Interviewer: The target is the type IV pilus assembly protein PilZ from Gammaproteobacteria: MEKRIYPRVAAHLPVVVTNEEGVRLKVLAIDTSSDGFSIQCSILQRNLMTPGGCYIRNGRPVELNAWLDLPHAGDRPLQVKARCNVEFSRRIARDRCEIGMRYKDLEGDGYENLIRFIENRLASNEVAMSSL

The starting nanobody, numbered sequentially along its chain, is: QVQLQESGGGLVQAGGSLRLSCTTSGFTISTNDMSWFRQAPGEEREFVGEINAFFRKIHYADSVKGRFTISRDNAKNTFYLQMNSLKTEDTAVYYCARMRFGSVGGDPADYDPWGQGTQVTVSS

Here is the predicted structure of the unmutated complex.
Amino acid sequence: MEKRIYPRVAAHLPVVVTNEEGVRLKVLAIDTSSDGFSIQCSILQRNLMTPGGCYIRNGRPVELNAWLDLPHAGDRPLQVKARCNVEFSRRIARDRCEIGMRYKDLEGDGYENLIRFIENRLASNEVAMSSL
Amino acid sequence: QVQLQESGGGLVQAGGSLRLSCTTSGFTISTNDMSWFRQAPGEEREFVGEINAFFRKIHYADSVKGRFTISRDNAKNTFYLQMNSLKTEDTAVYYCARMRFGSVGGDPADYDPWGQGTQVTVSS
Repeated sequence: MEKRIYPRVAAHLPVVVTNEEGVRLKVLAIDTSSDGFSIQCSILQRNLMTPGGCYIRNGRPVELNAWLDLPHAGDRPLQVKARCNVEFSRRIARDRCEIGMRYKDLEGDGYENLIRFIENRLASNEVAMSSL
Repeated sequence: QVQLQESGGGLVQAGGSLRLSCTTSGFTISTNDMSWFRQAPGEEREFVGEINAFFRKIHYADSVKGRFTISRDNAKNTFYLQMNSLKTEDTAVYYCARMRFGSVGGDPADYDPWGQGTQVTVSS
């Protein structure tokens, strides 16, 4: 299997995140990469995932489950179910927080779906932004 | 083909117990959030309880908390509802359902597929 490096691409993706208590939240991913993604959310939502911005619990990262629904040219979205570790959780405005997550495990064809999405996004960006 | 089949319903006296089973095929219950709902005549479907697949957290409606227990047997691909201390108001058709991808749950519209239902009747 070929090893590739995939950059982080800007995205505007609906994501359902589940915390360790089983509470589900609809949030918005602002980017994604082959390694993880970032969301922006309210302080209330941040506190359901990483209370007070604390992303380490008992010496381990806070774990979240994520369902990503990735747009695809064939009209069917590409679905990704992932277990994630929180890498950071920070307040960026009065009622806006950013949470970064790293993929721990991707179910089934999740990795391939993710890479197809990223490749399609990069191809679109290269067409629009080509200066080389 | 994705399928859900409930069984274990019947007639029981108040204070009694029943265990419902939901046998599934075409998907793996260990990686899906699974729920029980019930519907009394003339009523909308009411949330009973649900298990989160990855964290194994279980949530119950207040009306059944302490009396009903959700469990699953991943090897048998079967999802259970143990109902104890049954009351006449527990009389309903009971359904199992799988959480629709990208949903937060609680609303019947967030689930697909549904089982056909099994009748539970609690007499006084």

Designer: All structures and binding changes here come from a model's predictions of each variant's interface, not from measurement.

Interviewer: What does F54R, in the binder's CDR2, do in the first trial?

Designer: It ranks lower than the start, which remains the baseline. Phe54 rests against the target's Asn65 and Arg83, whereas the arginine variant cannot be placed reliably. A positive charge near Arg83 is plausibly a poor substitute for a neutral ring.

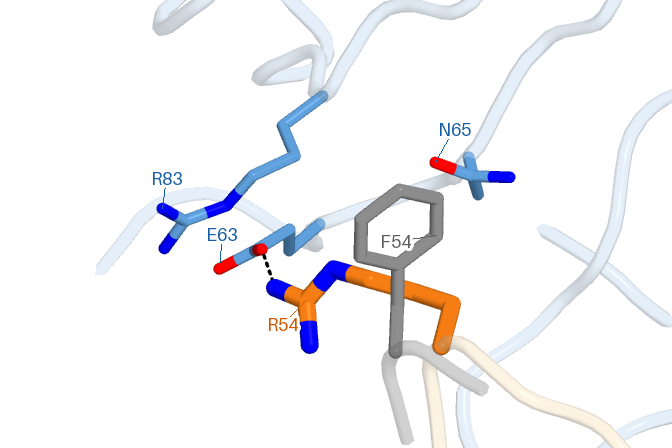
F54R beside target Glu63, Asn65 and Arg83, with the old side chain in gray, the new one in orange and target residues in blue. These views use one predicted model apiece and draw its polar contacts as dashes; the text goes by what most predictions agree on, which may be fewer bonds.

Interviewer: And N52Q, in the same loop?

Designer: Predicted binding is improved, so Gln52 joins the baseline. Asn52 only grazes the target's Thr18, Gly22 and Arg24. Glutamine carries the same amide one carbon farther out, which seems to be the reach needed: it hydrogen-bonds to the Gly22 backbone and lies against Gly22 and Arg24. Elsewhere, binder His59 and Val104 gain contact with target Gly22 and Val16 respectively, while binder Phe55 and Lys57 lose contact with Thr18 and Glu20.

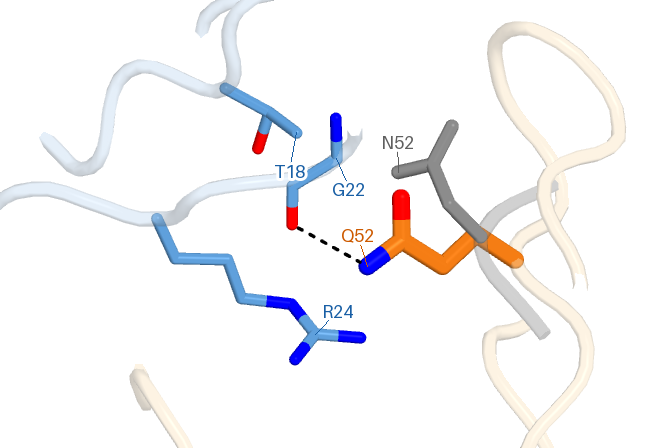
N52Q with target Thr18, Gly22 and Arg24.

Interviewer: How does F55W, also in CDR2, fare?

Designer: It ranks far lower and is dropped. Phe55 sits against the target's Asn19, Glu20 and Glu63. With tryptophan there is no dependable arrangement to inspect, so I can only infer that the larger ring system fits this polar patch badly.

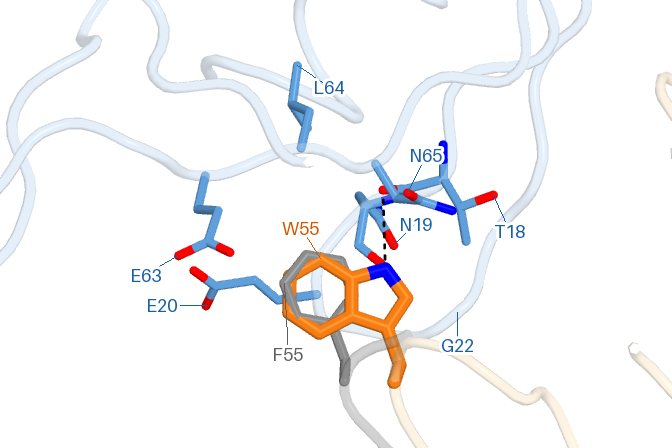
F55W among target residues including Asn19, Glu20 and Glu63.

Interviewer: What about D33E in CDR1 together with H59Y in CDR2?

Designer: The modelled interaction gets much weaker, and neither change is kept. In the baseline, Asp33 forms a salt bridge with target Arg24 and touches Trp67, while His59 hydrogen-bonds to the backbone of target Glu21 and meets Gly22. Larger side chains could upset either arrangement, but the variant's position is uncertain and this trial cannot divide the blame.

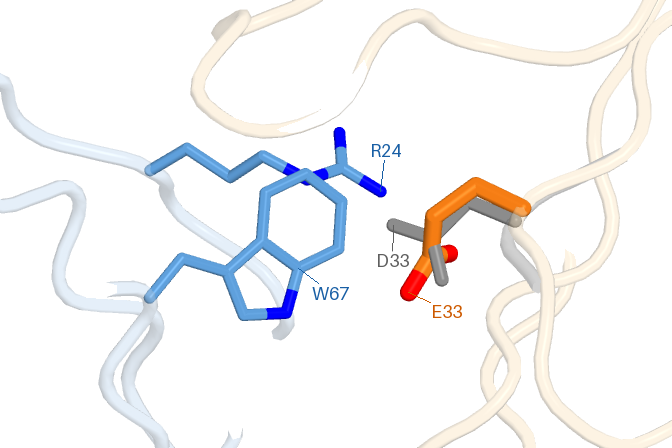
D33E with target Arg24 and Trp67.

Interviewer: Back in CDR2, what happens with F55K?

Designer: The predicted effect is strongly negative, so the baseline stands. Lysine might seem a natural partner for the target's Glu20 and Glu63, which Phe55 touches, yet no reliable complex emerges. Opposite charge alone apparently does not make up for losing the ring.

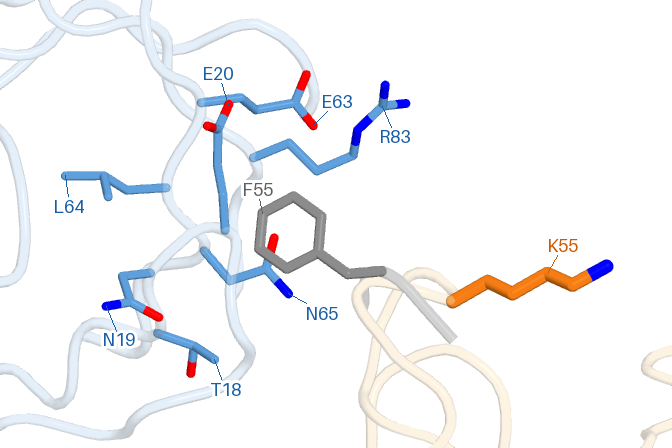
F55K with target residues including Asn19, Glu20 and Glu63.

Interviewer: Suppose CDR1 takes both N32F and D33Y.

Designer: Predicted binding is greatly reduced, and the pair is discarded. Asn32 only brushes target Lys81, but Asp33 supplies a salt bridge to Arg24 that tyrosine cannot form. The lost charge, the bulk of the new rings or both could be responsible, since the model gives no trustworthy placement to tell them apart.

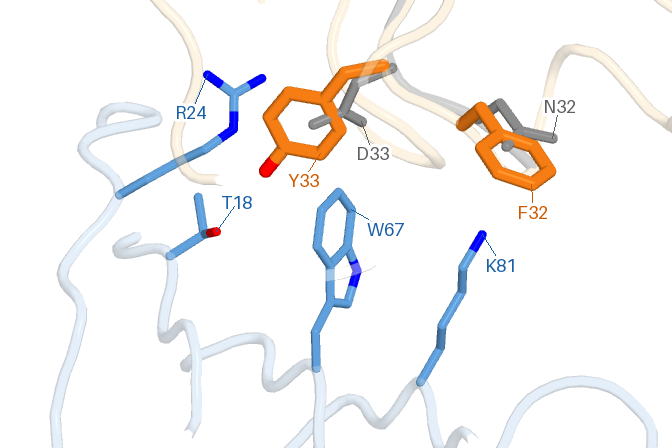
N32F and D33Y laid onto the earlier design's pose, with target Thr18, Arg24, Trp67 and Lys81.

Interviewer: Turning to CDR3, how does F101M compare?

Designer: It ranks lower, so Phe101 stays. The ring lies across the target's Trp67, Leu68, Asp69, Gln79, Val80 and Lys81, all in strands. Methionine retains much of that contact but loses Asp69 and Val80. A slim, flexible chain probably covers this surface less well than a flat ring.

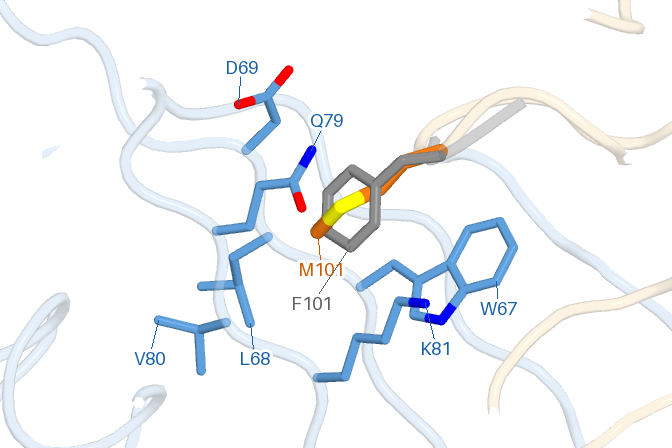
F101M with target Trp67 to Asp69 and Gln79 to Lys81.

Interviewer: What comes of combining T31D in CDR1 with M99Q in CDR3?

Designer: The modelled interaction gets weaker, and both are left behind. Thr31 hydrogen-bonds through its backbone to target Lys81 and leans on Glu107, whereas aspartate hardly reaches Lys81. Met99 packs against target Arg24 and Trp67, and glutamine trades that for a hydrogen bond to Arg24. The backbone of binder Gly102 also gains a bond to target Lys26. These gains apparently fail to cover the losses, though neither change is isolated.

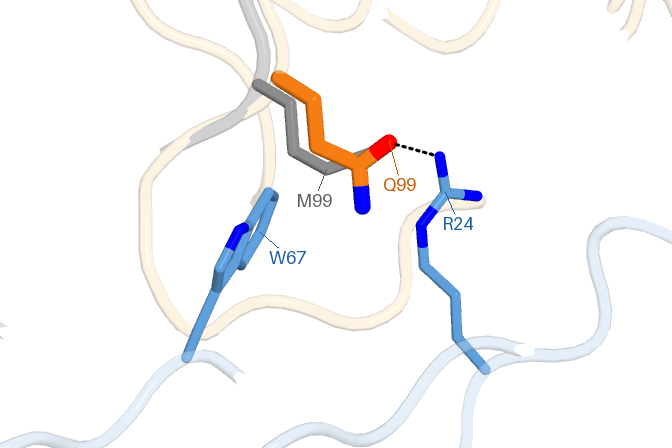
M99Q with target Arg24 and Trp67.

Interviewer: And F54L in CDR2?

Designer: The predicted effect is negative, so Phe54 is retained. Leucine still meets target Asn65 but no longer Arg83. Binder Phe55 regains target Thr18 and binder Lys57 bonds to the Glu20 backbone, without rescuing the result. With arginine and leucine both falling short, I infer that an aromatic face suits the spot beside Arg83.

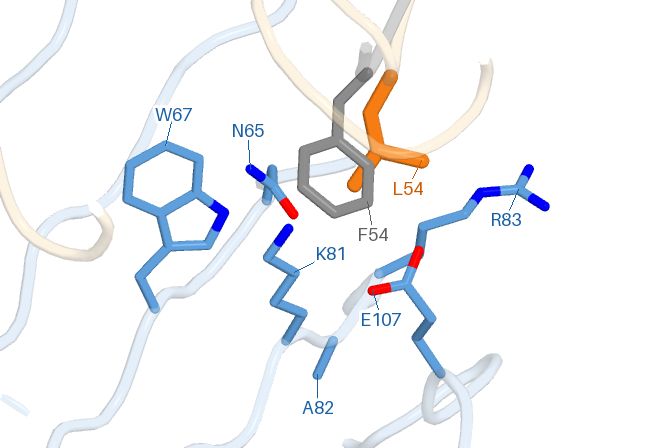
F54L with target residues including Asn65 and Arg83.

Interviewer: What does S103I do in CDR3?

Designer: It ranks far below the baseline and is not carried forward. Ser103 makes only glancing contact with the target's Val16, Arg24 and Trp67, and the variant has no clear bound position. The contacts don't explain so large a drop, although a bulkier, branched side chain might crowd or reshape the loop.

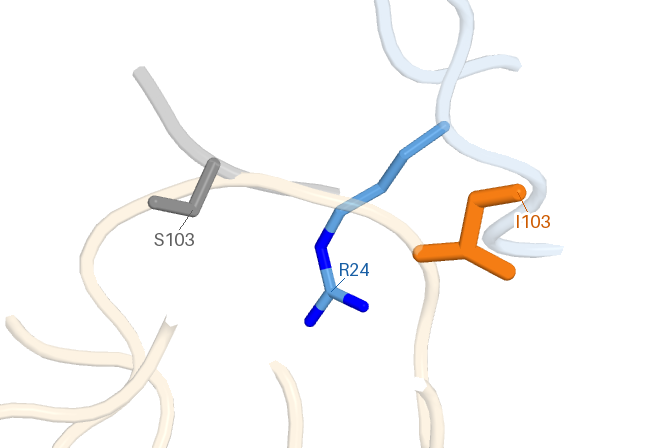
S103I laid onto the earlier design's pose, with target Arg24.

Interviewer: How about F55R in CDR2?

Designer: The modelled interaction gets stronger, making this the new baseline. Where phenylalanine rests on the target's Asn19, Glu20 and Glu63, arginine keeps the packing against Glu20 and forms a salt bridge with Glu63. Charge cannot be the whole reason, given how lysine fares. Arginine's longer reach and flat guanidinium group may let it pack and pair with the acid at the same time.

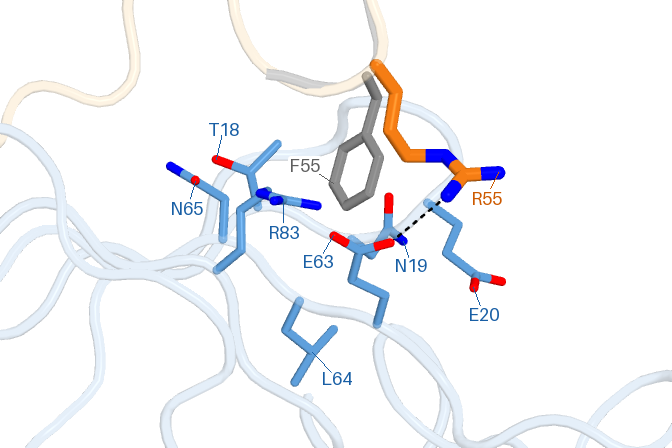
F55R with target residues including Glu20 and Glu63.

Interviewer: What is the outcome for F101Y in CDR3?

Designer: Predicted binding is reduced, and the baseline keeps phenylalanine. Tyrosine preserves most of the packing, except against target Val80, and adds hydrogen bonds to the backbones of Leu68 and Val80. The contacts alone don't account for the decline. Perhaps stripping water from the hydroxyl costs more than those bonds return.

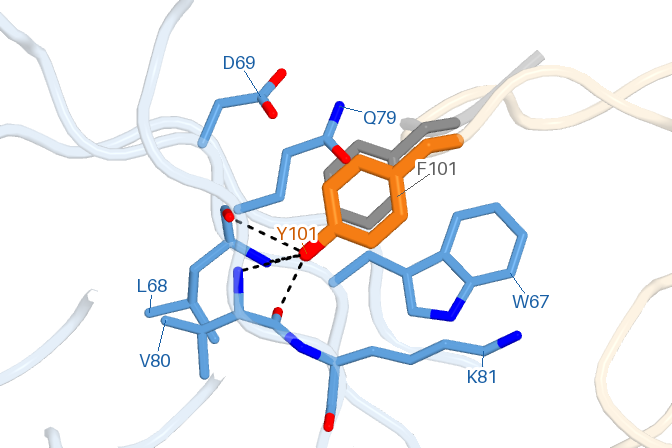
F101Y with target residues including Trp67, Leu68 and Val80.

Interviewer: What if CDR1 takes D33E on its own?

Designer: That ranks lower, so Asp33 remains. Glutamate keeps the salt bridge to target Arg24 and the contact with Trp67, and also packs against Arg24, so no lost contact explains it. The shorter acid may simply fit with less strain. The drop is milder than with H59Y alongside, but the baselines differ, which limits the comparison.

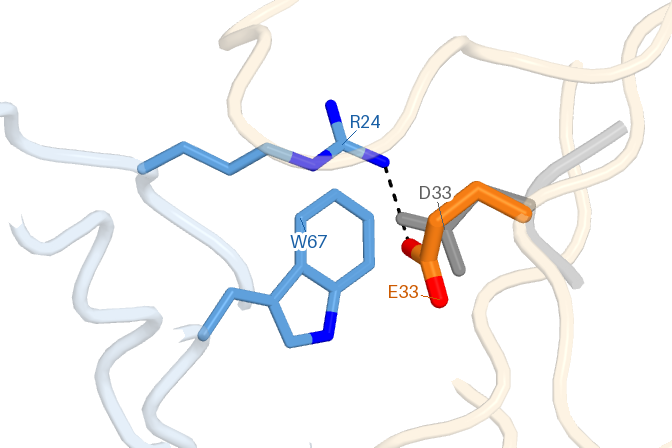
D33E alone, beside target Arg24 and Trp67.

Interviewer: And G102D, in CDR3?

Designer: Predicted binding is sharply reduced, and glycine stays. Gly102 skims the target's Val16, Lys26 and Trp67. Aspartate makes a backbone hydrogen bond to Lys26 but brings its negative charge close to target Asp69. Binder Met99, Phe101 and Val104 also lose their respective contacts with Trp67, Val80 and Val16. Repulsion, perhaps with the loss of glycine's flexibility, seems to unsettle the loop.

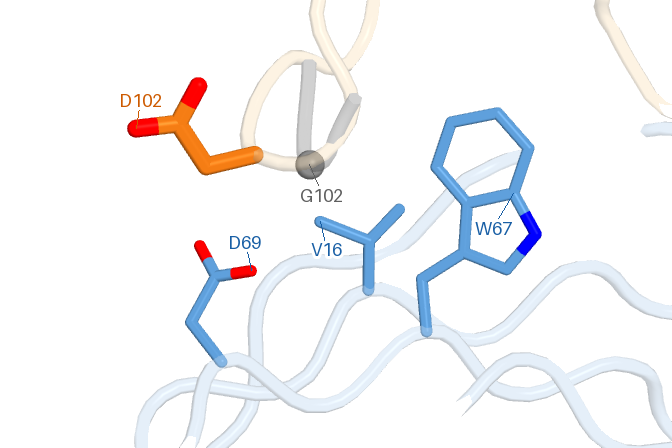
G102D with target Val16, Trp67 and Asp69.

Interviewer: How do M99L and G106F, both in CDR3, do together?

Designer: The predicted effect is positive, and both enter the baseline. Leu99 lies against target Arg24 and Trp67, as methionine does. Gly106 has no consistent contact, and Phe106 only just reaches Arg24. Leucine may fit more snugly, or replacing glycine may steady the loop, but the contacts differ little and neither change can take the credit alone.

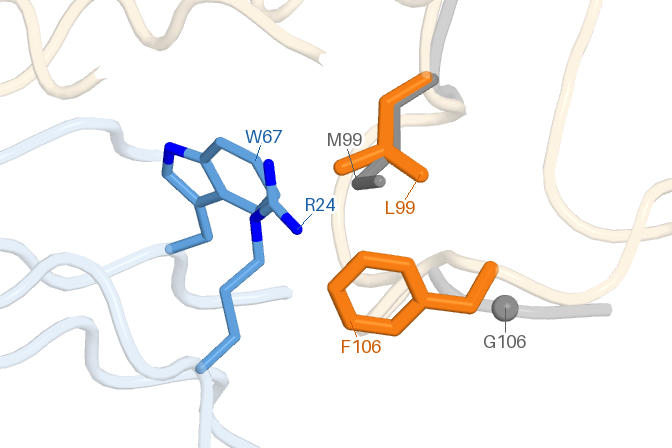
M99L and G106F with target Arg24 and Trp67.

Interviewer: Which design ranks highest overall?

Designer: The one carrying N52Q, F55R, M99L and G106F, which ranks far above the start and has a confidently predicted interface: QVQLQESGGGLVQAGGSLRLSCTTSGFTISTNDMSWFRQAPGEEREFVGEIQAFRRKIHYADSVKGRFTISRDNAKNTFYLQMNSLKTEDTAVYYCARLRFGSVGFDPADYDPWGQGTQVTVSS

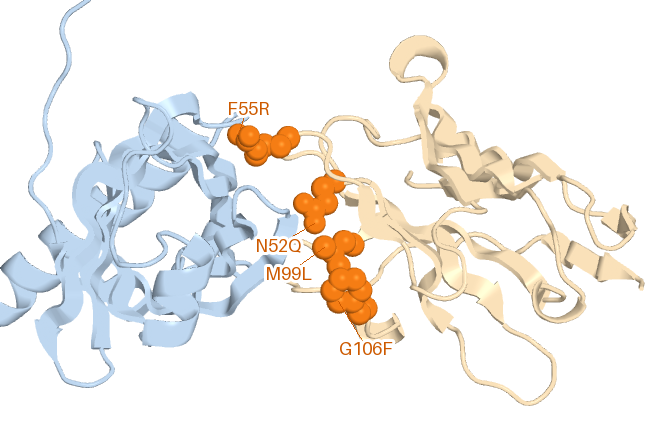
The whole final complex, with the target in pale blue, the binder in pale orange and the side chains that differ from the start as orange spheres.

Interviewer: So what does this target want from a binder?

Designer: The predictions favor surrounding target Arg24 with both charge and packing. Binder Asp33 and Glu50 form salt bridges to it, Val104 adds packing and a backbone hydrogen bond, and a hydrophobic residue at 99 spans Arg24 and Trp67, doing best as leucine accompanied by Phe106. Phenylalanine is preferred at binder 101, across the strand surface around Trp67, and at 54, against Asn65 and Arg83.

Around the target's Glu20 to Gly22, they favor polar side chains with suitable reach. Binder Gln52 and His59 bond to the target's backbone, Lys57 packs alongside, and Arg55 pairs with nearby Glu63. In CDR1, Thr31 holds target Lys81 through its backbone.

They disfavor lysine or tryptophan at binder 55, a longer acid at 33, aspartate at 102 near target Asp69, isoleucine at 103, and every replacement tried for Phe54 or Phe101. An added hydrogen bond or a complementary charge appears to help predicted binding only when the side chain's shape also suits the site.